# Editing an antibody Fv against a putative polyhydroxyalkanoic acid system protein

The target is a putative polyhydroxyalkanoic acid system protein from Sphaerotilaceae.

Target sequence: MADIQVHRTHAFGLTRARAIALSWAEELEERYGMECTIHEGDDSDTVTFVRDGVNGSLEVTGSSFELQAKLGFLLSAFRKQIETEVGRVLDALLAKASGAAAKVQVTKVKSGGKVAGKTDSPAVEKPRRRR

Starting Fv, with the heavy and light chains each numbered sequentially: VH: EVQLQQSGAELVKAGASVKLSCPASGLNIKNHFMHWVKQRPEQGLEWIGRINAKTGRTKFDPKFQGKATITADTSSNTAYLQLSSLTSEDTAVYYCARMNGFAFDYWGQGTTLTVSS VL: DIQMTQSSSSFSVSLGDRVTITCKATEDVLGAVAWYQQKPGSAPRLLISGASTLQTGVPSRFSGSGSGKDYTLSITSLQTEDVATYYCQQGLYLPLTFGGGTKLEIK

The two are predicted to dock like this:
């Protein structure tokens, strides 16, 4: 069972959601020292991220972001604070990318087709480090 | 029992390079990030950087970019720290360490490096 | 970079005292704070992780607390073997950073 779970819906479509996920992965690498890998698929991408005692993934579809992470036992007392901060960072990126995030809330999930099969997706190197 | 049995003390001339080793037992370094920490008495503890032994990818404190290289050999279960263009500022004790849950729970005994002119 | 500032570089203490060492981060570190004990000639020893989690084998007279930017290591009923230097460390942001250390000395 994941220690952290964050779910967000959107109506950006997969192409725009990929750009948001890339920006999020860049921040994770530069600020938080995560090692990220991007696995592109036909109908969804998965960003995996790892660090000492932390591992997790962000699944990116045309209508949703689903984040799961395990933090290791030693940070359980701060699990909720960490979950809130992760959500805040993601919300800020969604708001920046959208400018209209509020107007897409309900309609963006009404009629998702089922996920088409994946074919092939190379691992992609993550953004460069800053600071 | 986890042990990080670092290599012995080094006396090296300024301008040279040195490679310090951190053989591990009781853990498989392929499953962990291995870290290096520098300690000078007047400056305390400084994080140098880390390696993911599985992927070979590294991260460094910017202060050590160009000075330090970190590698790992999973077949010998050993992490390495190489320091180049040595100066008197590099005279210190160097620790290897394993991080778990954002804290260093295992430390090597330290390797004393003395840089002579 | 996150600076970790310990309020004192040394304390003179008596056996049996309650000792409190504080550490302030320049940014909220979300409880990713560790405390280490170091005796001369030895590597640091992890005492507390995650701000408040006592490590196996560490006496219960040690405790940690704090949140946000402010963290504290406490020792109740100081013993002779507690004479050492104590460091805080944040592990959330790169580069990882340590406090300057607080040396305890028996007066």
């Amino acid at each position: 069972m994941a220690d952290i779970q964050v779910h967000r819906t959107h109506a950006f479509g997969l192409t725009r959601a990929r750009a948001i996920a890339l920006s999020w992965a860049e921040e994770l690498e530069e600020r938080y020292g995560m090692e990220c890998t991007i696995h592109e698929g036909d109908d969804s991408d998965t960003v995996t991220f790892v660090r000492d005692g932390v591992n997790g993934s962000l699944e990116v579809t045309g209508s949703s972001f689903e984040l799961q992470a395990k933090l290791g036992f030693l940070l359980s007392a701060f699990r909720k604070q960490i979950e809130t901060e992760v959500g805040r960072v993601l919300d800020a990126l969604l708001a920046k990318a959208s400018g209209a995030a509020a107007k897409v809330q309900v309609t963006k999930v009404k009629s998702g087709g089922k996920v088409a099969g994946k074919t092939d997706s190379p691992a992609v190197e993550k953004p460069r480090r800053r600071r | 029992e986890v042990q990080l049995q670092q290599s012995g003390a080094e006396l090296v001339k300024a301008g040279a390079s040195v490679k310090l080793s951190c053989p591990a037992s009781g853990l498989n370094i392929k499953n962990h990030f291995m870290h290096w920490v520098k300690q000078r008495p007047e400056q305390g503890l400084e994080w140098i950087g880390r390696i993911n032994a599985k992927t070979g990818r590294t991260k460094f404190d910017p202060k050590f970019q160009g000075k330090a290289t970190i590698t790992a050999d999973t077949s010998s279960n050993t992490a390495y720290l190489q320091l180049s263009s040595l100066t008197s500022e590099d005279t210190a004790v160097y620790y290897c360490a394993r991080m778990n849950g954002f804290a260093f729970d295992y430390w090597g005994q330290g390797t004393t490096l003395t840089v002579s002119s | 970079d996150i600076q970790m500032t310990q309020s004192s570089s040394s304390f003179s203490v008596s056996l049996g005292d309650r000792v409190t060492i504080t550490c302030k981060a320049t940014e909220d570190v979300l409880g990713a704070v560790a405390w280490y004990q170091q005796k001369p000639g030895s590597a640091p020893r992890l005492l507390i992780s995650g701000a408040s989690t006592l490590q196996t084998g560490v006496p219960s007279r040690f405790s940690g607390s704090g949140s946000g930017k402010d963290y504290t290591l406490s020792i109740t009923s100081l013993q002779t073997e507690d004479v050492a230097t104590y460091y805080c460390q944040q592990g959330l942001y790169l580069p990882l950073t340590f406090g300057g250390g607080t040396k305890l000395e028996i007066k």

All structures and outcomes here are a model's predictions, and none is a laboratory measurement.

1. The first variant makes the edit heavy R57F in the starting design, which serves as the baseline. R57, in CDR-H2, forms salt bridges with target E29 and E35. Computed binding goes down sharply, and the edit is dropped. The model cannot place the variant reliably, so its contacts are unknown, but a neutral ring is probably a poor substitute for a positive charge beside glutamates.

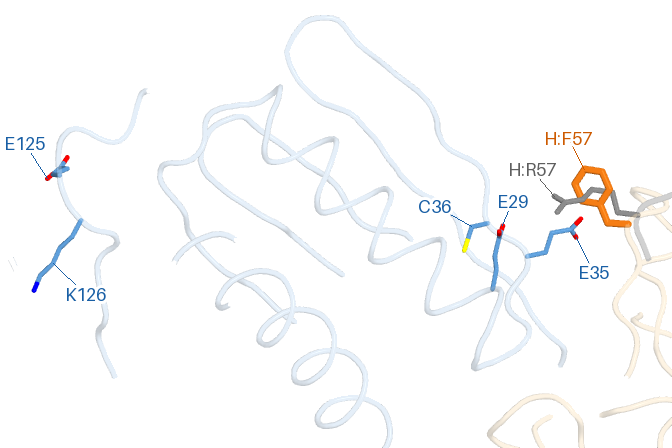
Heavy R57F near target E29, E35 and C36, with the old side chain in gray, the new one in orange and target residues in blue. Here and below, any dashes link polar atoms that lie close in one sampled model; only those that persist from model to model count as bonds in the text.

2. Heavy F102M replaces a CDR-H3 ring that lies against target R51, V54 and L75. Predicted binding is essentially unchanged, so the baseline keeps F102. Methionine loses V54 but still meets R51 and L75, suggesting that a flexible nonpolar chain can do much of the ring's work.

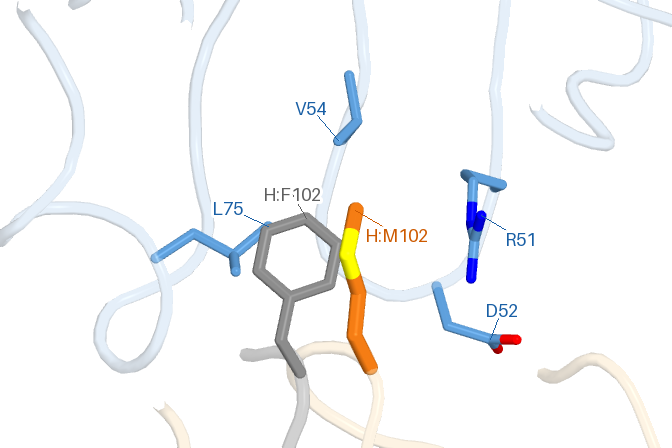
Heavy F102M among target R51, D52, V54 and L75.

3. Light L92F edits a CDR-L3 residue that touches target Y32 and hydrogen-bonds through its backbone to target R51. The variant ranks higher and becomes the baseline. Phenylalanine preserves these interactions and also reaches target I82 and E85. The larger ring probably helps by spanning the space between two helices.

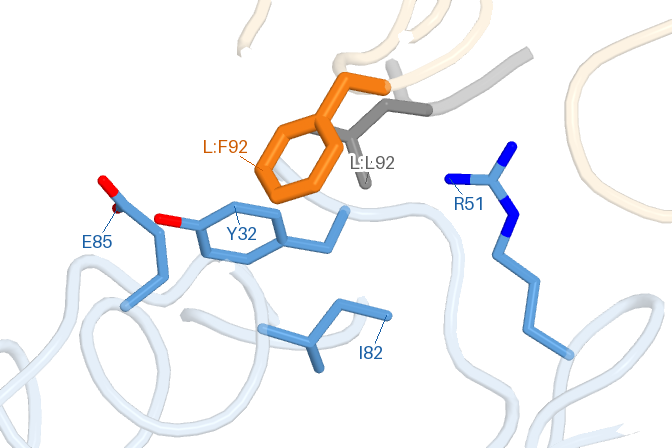
Light L92F with target Y32, R51, I82 and E85.

4. Heavy N52V alters a CDR-H2 asparagine that rests against target E35 and hydrogen-bonds to it. Predicted binding is much weaker, and N52 stays. Valine still touches E35 but has no side-chain donor, and nearby heavy T55 also loses its hydrogen bond and packing there. The likely cost is a carboxylate that remains covered while deprived of polar partners.

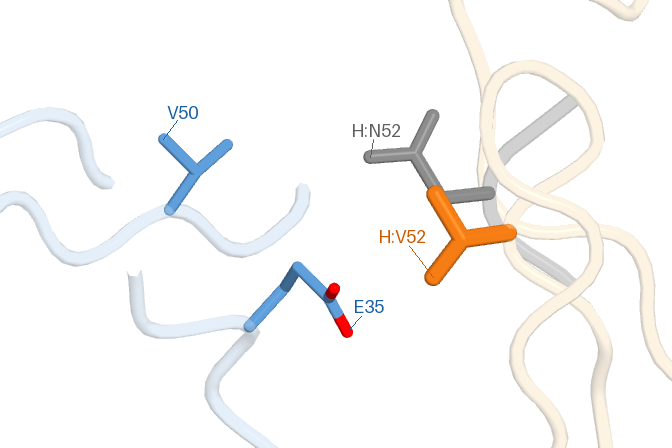
Heavy N52V beside target E35 and V50.

5. This variant combines heavy R57Y with light Y93R. In the baseline, R57 pairs with target E29 and E35 and hydrogen-bonds to the backbone of target C36, while Y93 lies against target R31 and Y32. The pair is predicted to impair binding severely and is discarded. No dependable structure emerges. Losing R57 could be enough, as in variant 1, but placing an arginine near target R31 may also hurt.

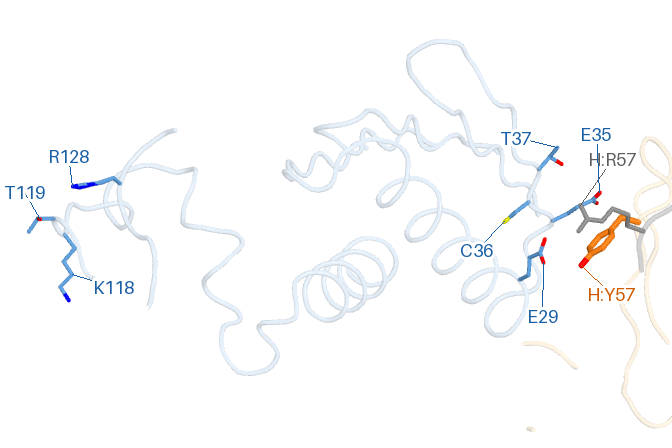
Heavy R57Y near target E29, E35, C36 and T37.

6. Heavy F33L shrinks a CDR-H1 side chain that covers target V50, R51 and D52. The variant ranks far lower, so the baseline stands. Leucine reaches only D52, and heavy T55 no longer packs against target E35. Leucine may fail here because it gives up the ring's coverage while offering the aspartate nothing polar in return.

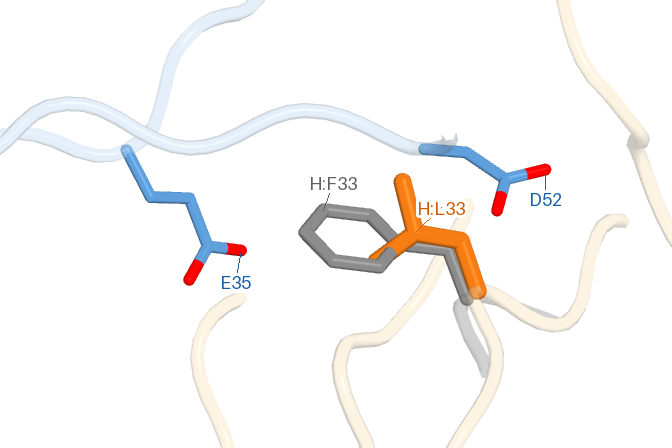
Heavy F33L with target E35 and D52, the old binder overlaid on the new pose.

7. Heavy F33D is paired with heavy F102L. F33 touches target V50, R51 and D52, while F102, in the current baseline, touches target R51, L75 and F78. Computed binding drops steeply, and neither edit is kept. The docking is too uncertain to interpret. Repulsion between the new aspartate and target D52 is plausible, though its effect cannot be separated from that of the smaller residue at 102.

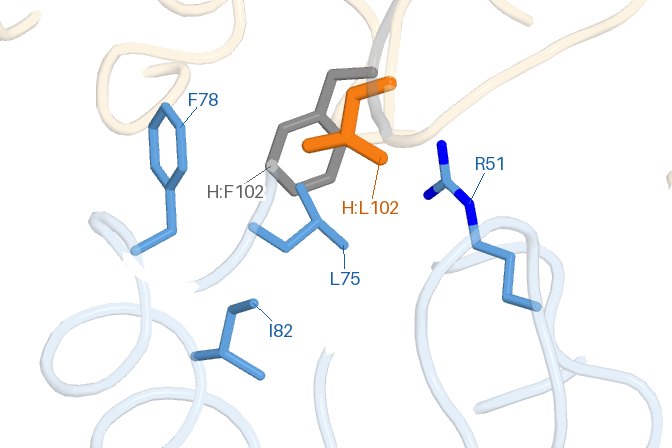
Heavy F102L near target R51, L75, F78 and I82, with the variant overlaid on the baseline pose.

8. Heavy F33I and heavy F102Y replace the same two rings, one by target V50 to D52 and the other by target R51, L75 and F78. Predicted binding is far weaker, and both edits are set aside. The model finds no convincing arrangement. Isoleucine may share leucine's shortcoming at 33, or tyrosine's hydroxyl may sit poorly in nonpolar surroundings.

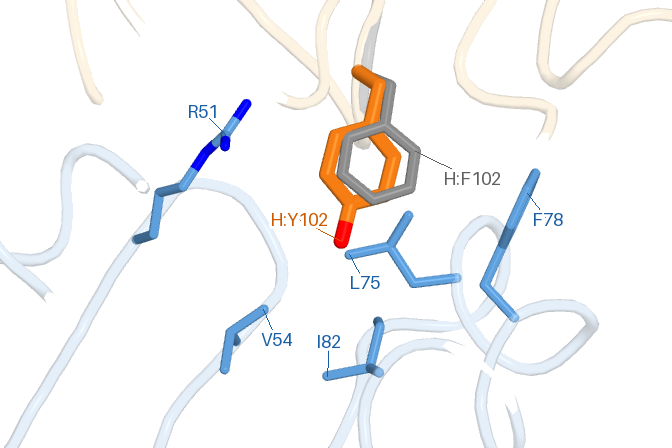
Heavy F102Y near target R51, V54, L75, F78 and I82, with the variant overlaid on the baseline pose.

9. Light G50Y and light G91L give side chains to two glycines. G50, in CDR-L2, grazes target F78, and the backbone of G91, in CDR-L3, hydrogen-bonds to target R51. The variant ranks much lower and is not adopted. Y50 meets target L74, L75 and F78, and L91 keeps the backbone bond. However, heavy F102 loses target F78, heavy F33 loses target V50, and heavy R57 loses its bond to target C36. The added bulk, from either edit or both, seems to disturb the existing fit.

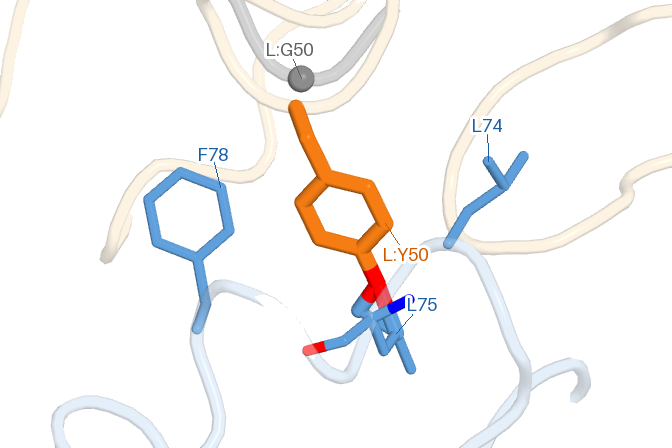
Light G50Y with target L74, L75 and F78.

10. Light G91D changes only the glycine whose backbone bonds to target R51. This edit is predicted to impair binding greatly, so G91 remains. Although an aspartate near an arginine looks attractive, no reliable complex is modelled. Taken with variant 9, this suggests that position 91 has little room for a side chain or needs glycine's backbone freedom.

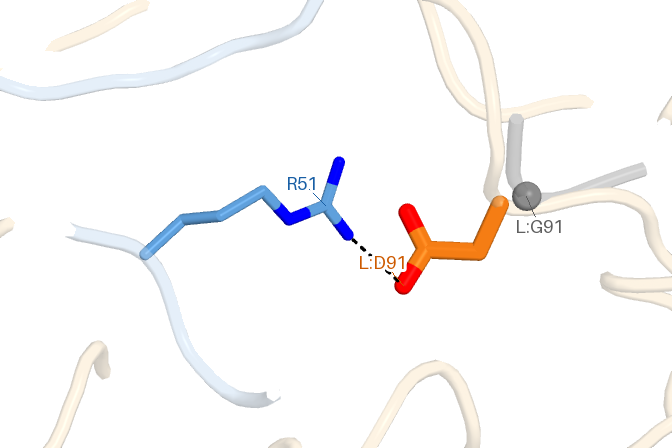
Light G91D near target R51.

11. Light L30K edits a CDR-L1 leucine lying against Q81 and E85 on a target helix. Computed binding goes up, and the variant becomes the baseline. Lysine retains that packing and adds a salt bridge to E85. Elsewhere, light E27 pairs with target R31 and light F92 reaches target Q81. Lysine probably suits this polar surface because its hydrocarbon stem stands in for leucine while its tip complements the glutamate.

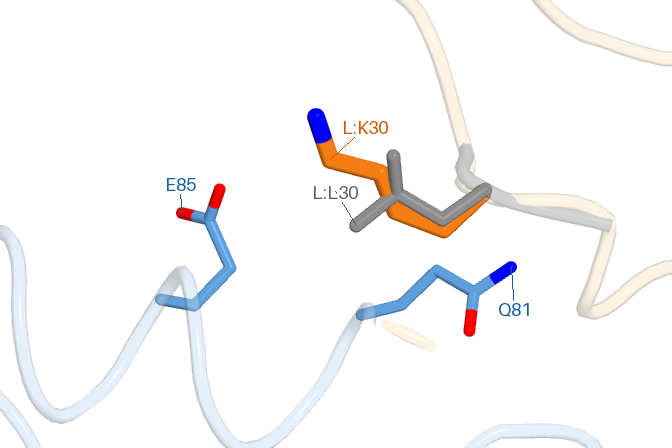
Light L30K beside target Q81 and E85.

12. Heavy F33T is combined with heavy F102W. F33 covers target V50, R51 and D52, and F102 meets target R51, L75 and F78. Predicted binding is stronger, and both edits enter the baseline. T33 hydrogen-bonds to D52 through side chain and backbone. W102 keeps the old ring's partners, adds target I82 and hydrogen-bonds to the D52 backbone, while light A32 now touches F78. Better polar pairing and fuller packing appear to outweigh some losses, including the salt bridge from heavy R57 to target E29. Neither edit is tried alone, so the credit belongs to the pair.

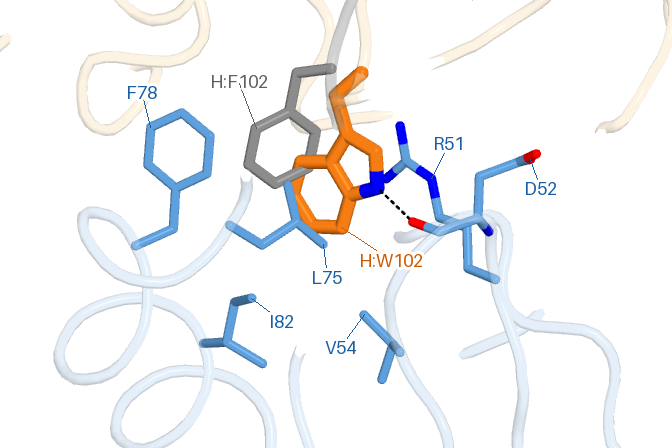
Heavy F102W among target R51, D52, V54, L75, F78 and I82.

13. Light K30R comes with light Y93F. K30 touches target Q81 and pairs with target E85, close to the like charge of target R88, while Y93 rests on target R31 and Y32. The variant ranks about level with the baseline, which is retained. R30 keeps the salt bridge and F93 keeps the ring contacts, suggesting that either positive residue serves and that the tyrosine hydroxyl is dispensable.

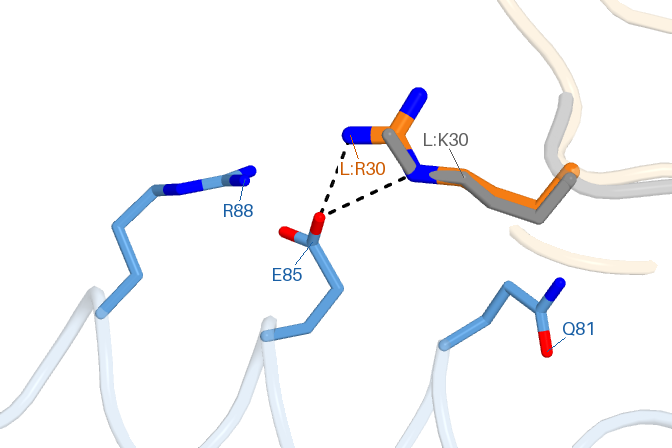
Light K30R with target Q81, E85 and R88.

14. Light A32M and light G50M enlarge two residues by target F78, which A32 touches and G50 only brushes. Computed binding hardly moves, and the edits are left out. Both methionines lie against F78, and heavy R57 regains its salt bridge to target E29. Flexible side chains seem to fit here, but the contacts do not explain why they bring no gain.

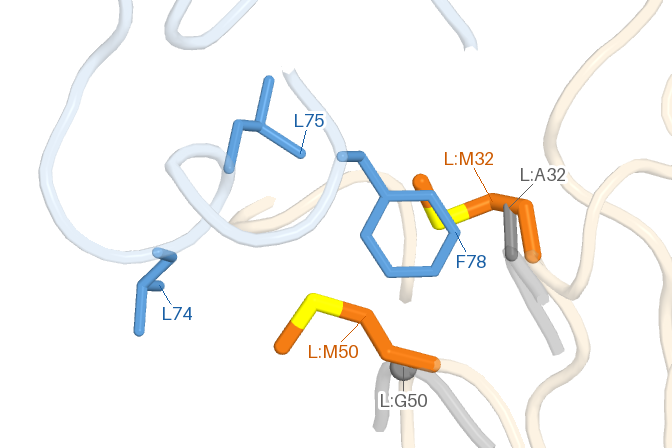
Light A32M and G50M near target L74, L75 and F78.

15. Light L94Y edits a CDR-L3 residue that touches target G33 and makes a backbone-to-backbone hydrogen bond with target R31. Predicted binding stays about the same, so L94 is kept. Tyrosine preserves these interactions and adds target Y32 and R51, while heavy R50 stops packing on G33. The gains and losses may simply cancel.

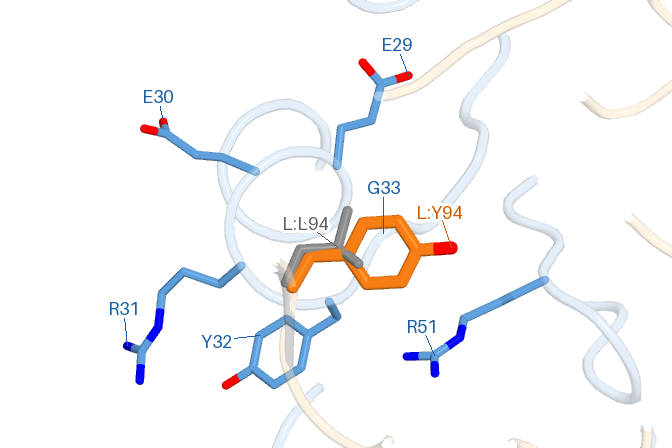
Light L94Y with target R31, Y32, G33 and R51.

16. Heavy T33G and heavy N100A trim two side chains. T33 hydrogen-bonds to target D52, whereas N100, in CDR-H3, only skims target L74. The variant ranks much like the baseline and does not replace it. G33 loses the hydrogen bonds and scarcely reaches D52, and A100 remains marginal to L74. The threonine's bonds therefore seem dispensable in this setting, which includes heavy W102, unless N100A masks their loss.

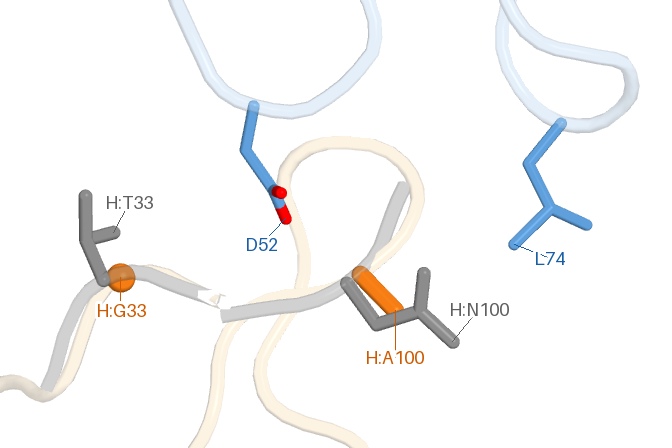
Heavy T33G and N100A with target D52 and L74.

17. Heavy R50Q is paired with heavy G101K. R50, in CDR-H2, packs against target G33 and bonds to its backbone, near the like charge of target R51. G101, in CDR-H3, lightly touches target L74 and L75. Computed binding goes down a long way, and the baseline is unchanged. The placement is too uncertain to reveal contacts. Glutamine may be too short to reach G33, or lysine may force bulk and charge against the leucines.

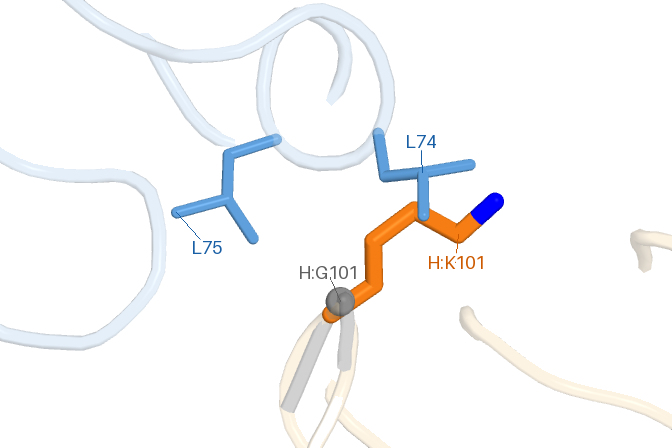
Heavy G101K near target L74 and L75, with the variant overlaid on the baseline pose.

The best design overall is variant 12, which carries heavy F33T and F102W with light L30K and L92F. It ranks far higher than the start, and its interface is modelled with confidence.

Final sequence: VH: EVQLQQSGAELVKAGASVKLSCPASGLNIKNHTMHWVKQRPEQGLEWIGRINAKTGRTKFDPKFQGKATITADTSSNTAYLQLSSLTSEDTAVYYCARMNGWAFDYWGQGTTLTVSS VL: DIQMTQSSSSFSVSLGDRVTITCKATEDVKGAVAWYQQKPGSAPRLLISGASTLQTGVPSRFSGSGSGKDYTLSITSLQTEDVATYYCQQGFYLPLTFGGGTKLEIK

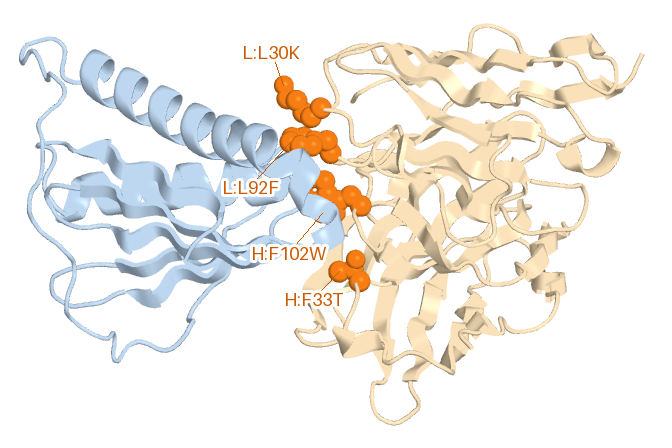
The final complex, with the target in pale blue, the binder in pale orange and side chains that differ from the start as orange spheres.

The predictions favor a binder that matches the target's acidic residues with positive charges and hydrogen-bond donors. Heavy N52, T55 and R57 surround target E35, heavy K59 pairs with target E29 and E30, and lysine or arginine at light 30 meets target E85. Large aromatics suit the more nonpolar surface: heavy W102 against target L75, F78 and I82, and light F92 between target Y32 and I82. Alongside W102, a small residue at heavy 33 works next to target D52. Backbone hydrogen bonds from light 91 and 92 to target R51, and from light 94 to target R31, complete the fit.

The predictions argue against aromatics at heavy 57, valine at heavy 52, leucine at heavy 33 and replacing light G91. Aspartate or isoleucine at heavy 33, heavy R50Q and heavy G101K are also suspect, though each is seen only with another edit. Extra packing at light 32, 50 or 94 brings no predicted gain in the variants tried.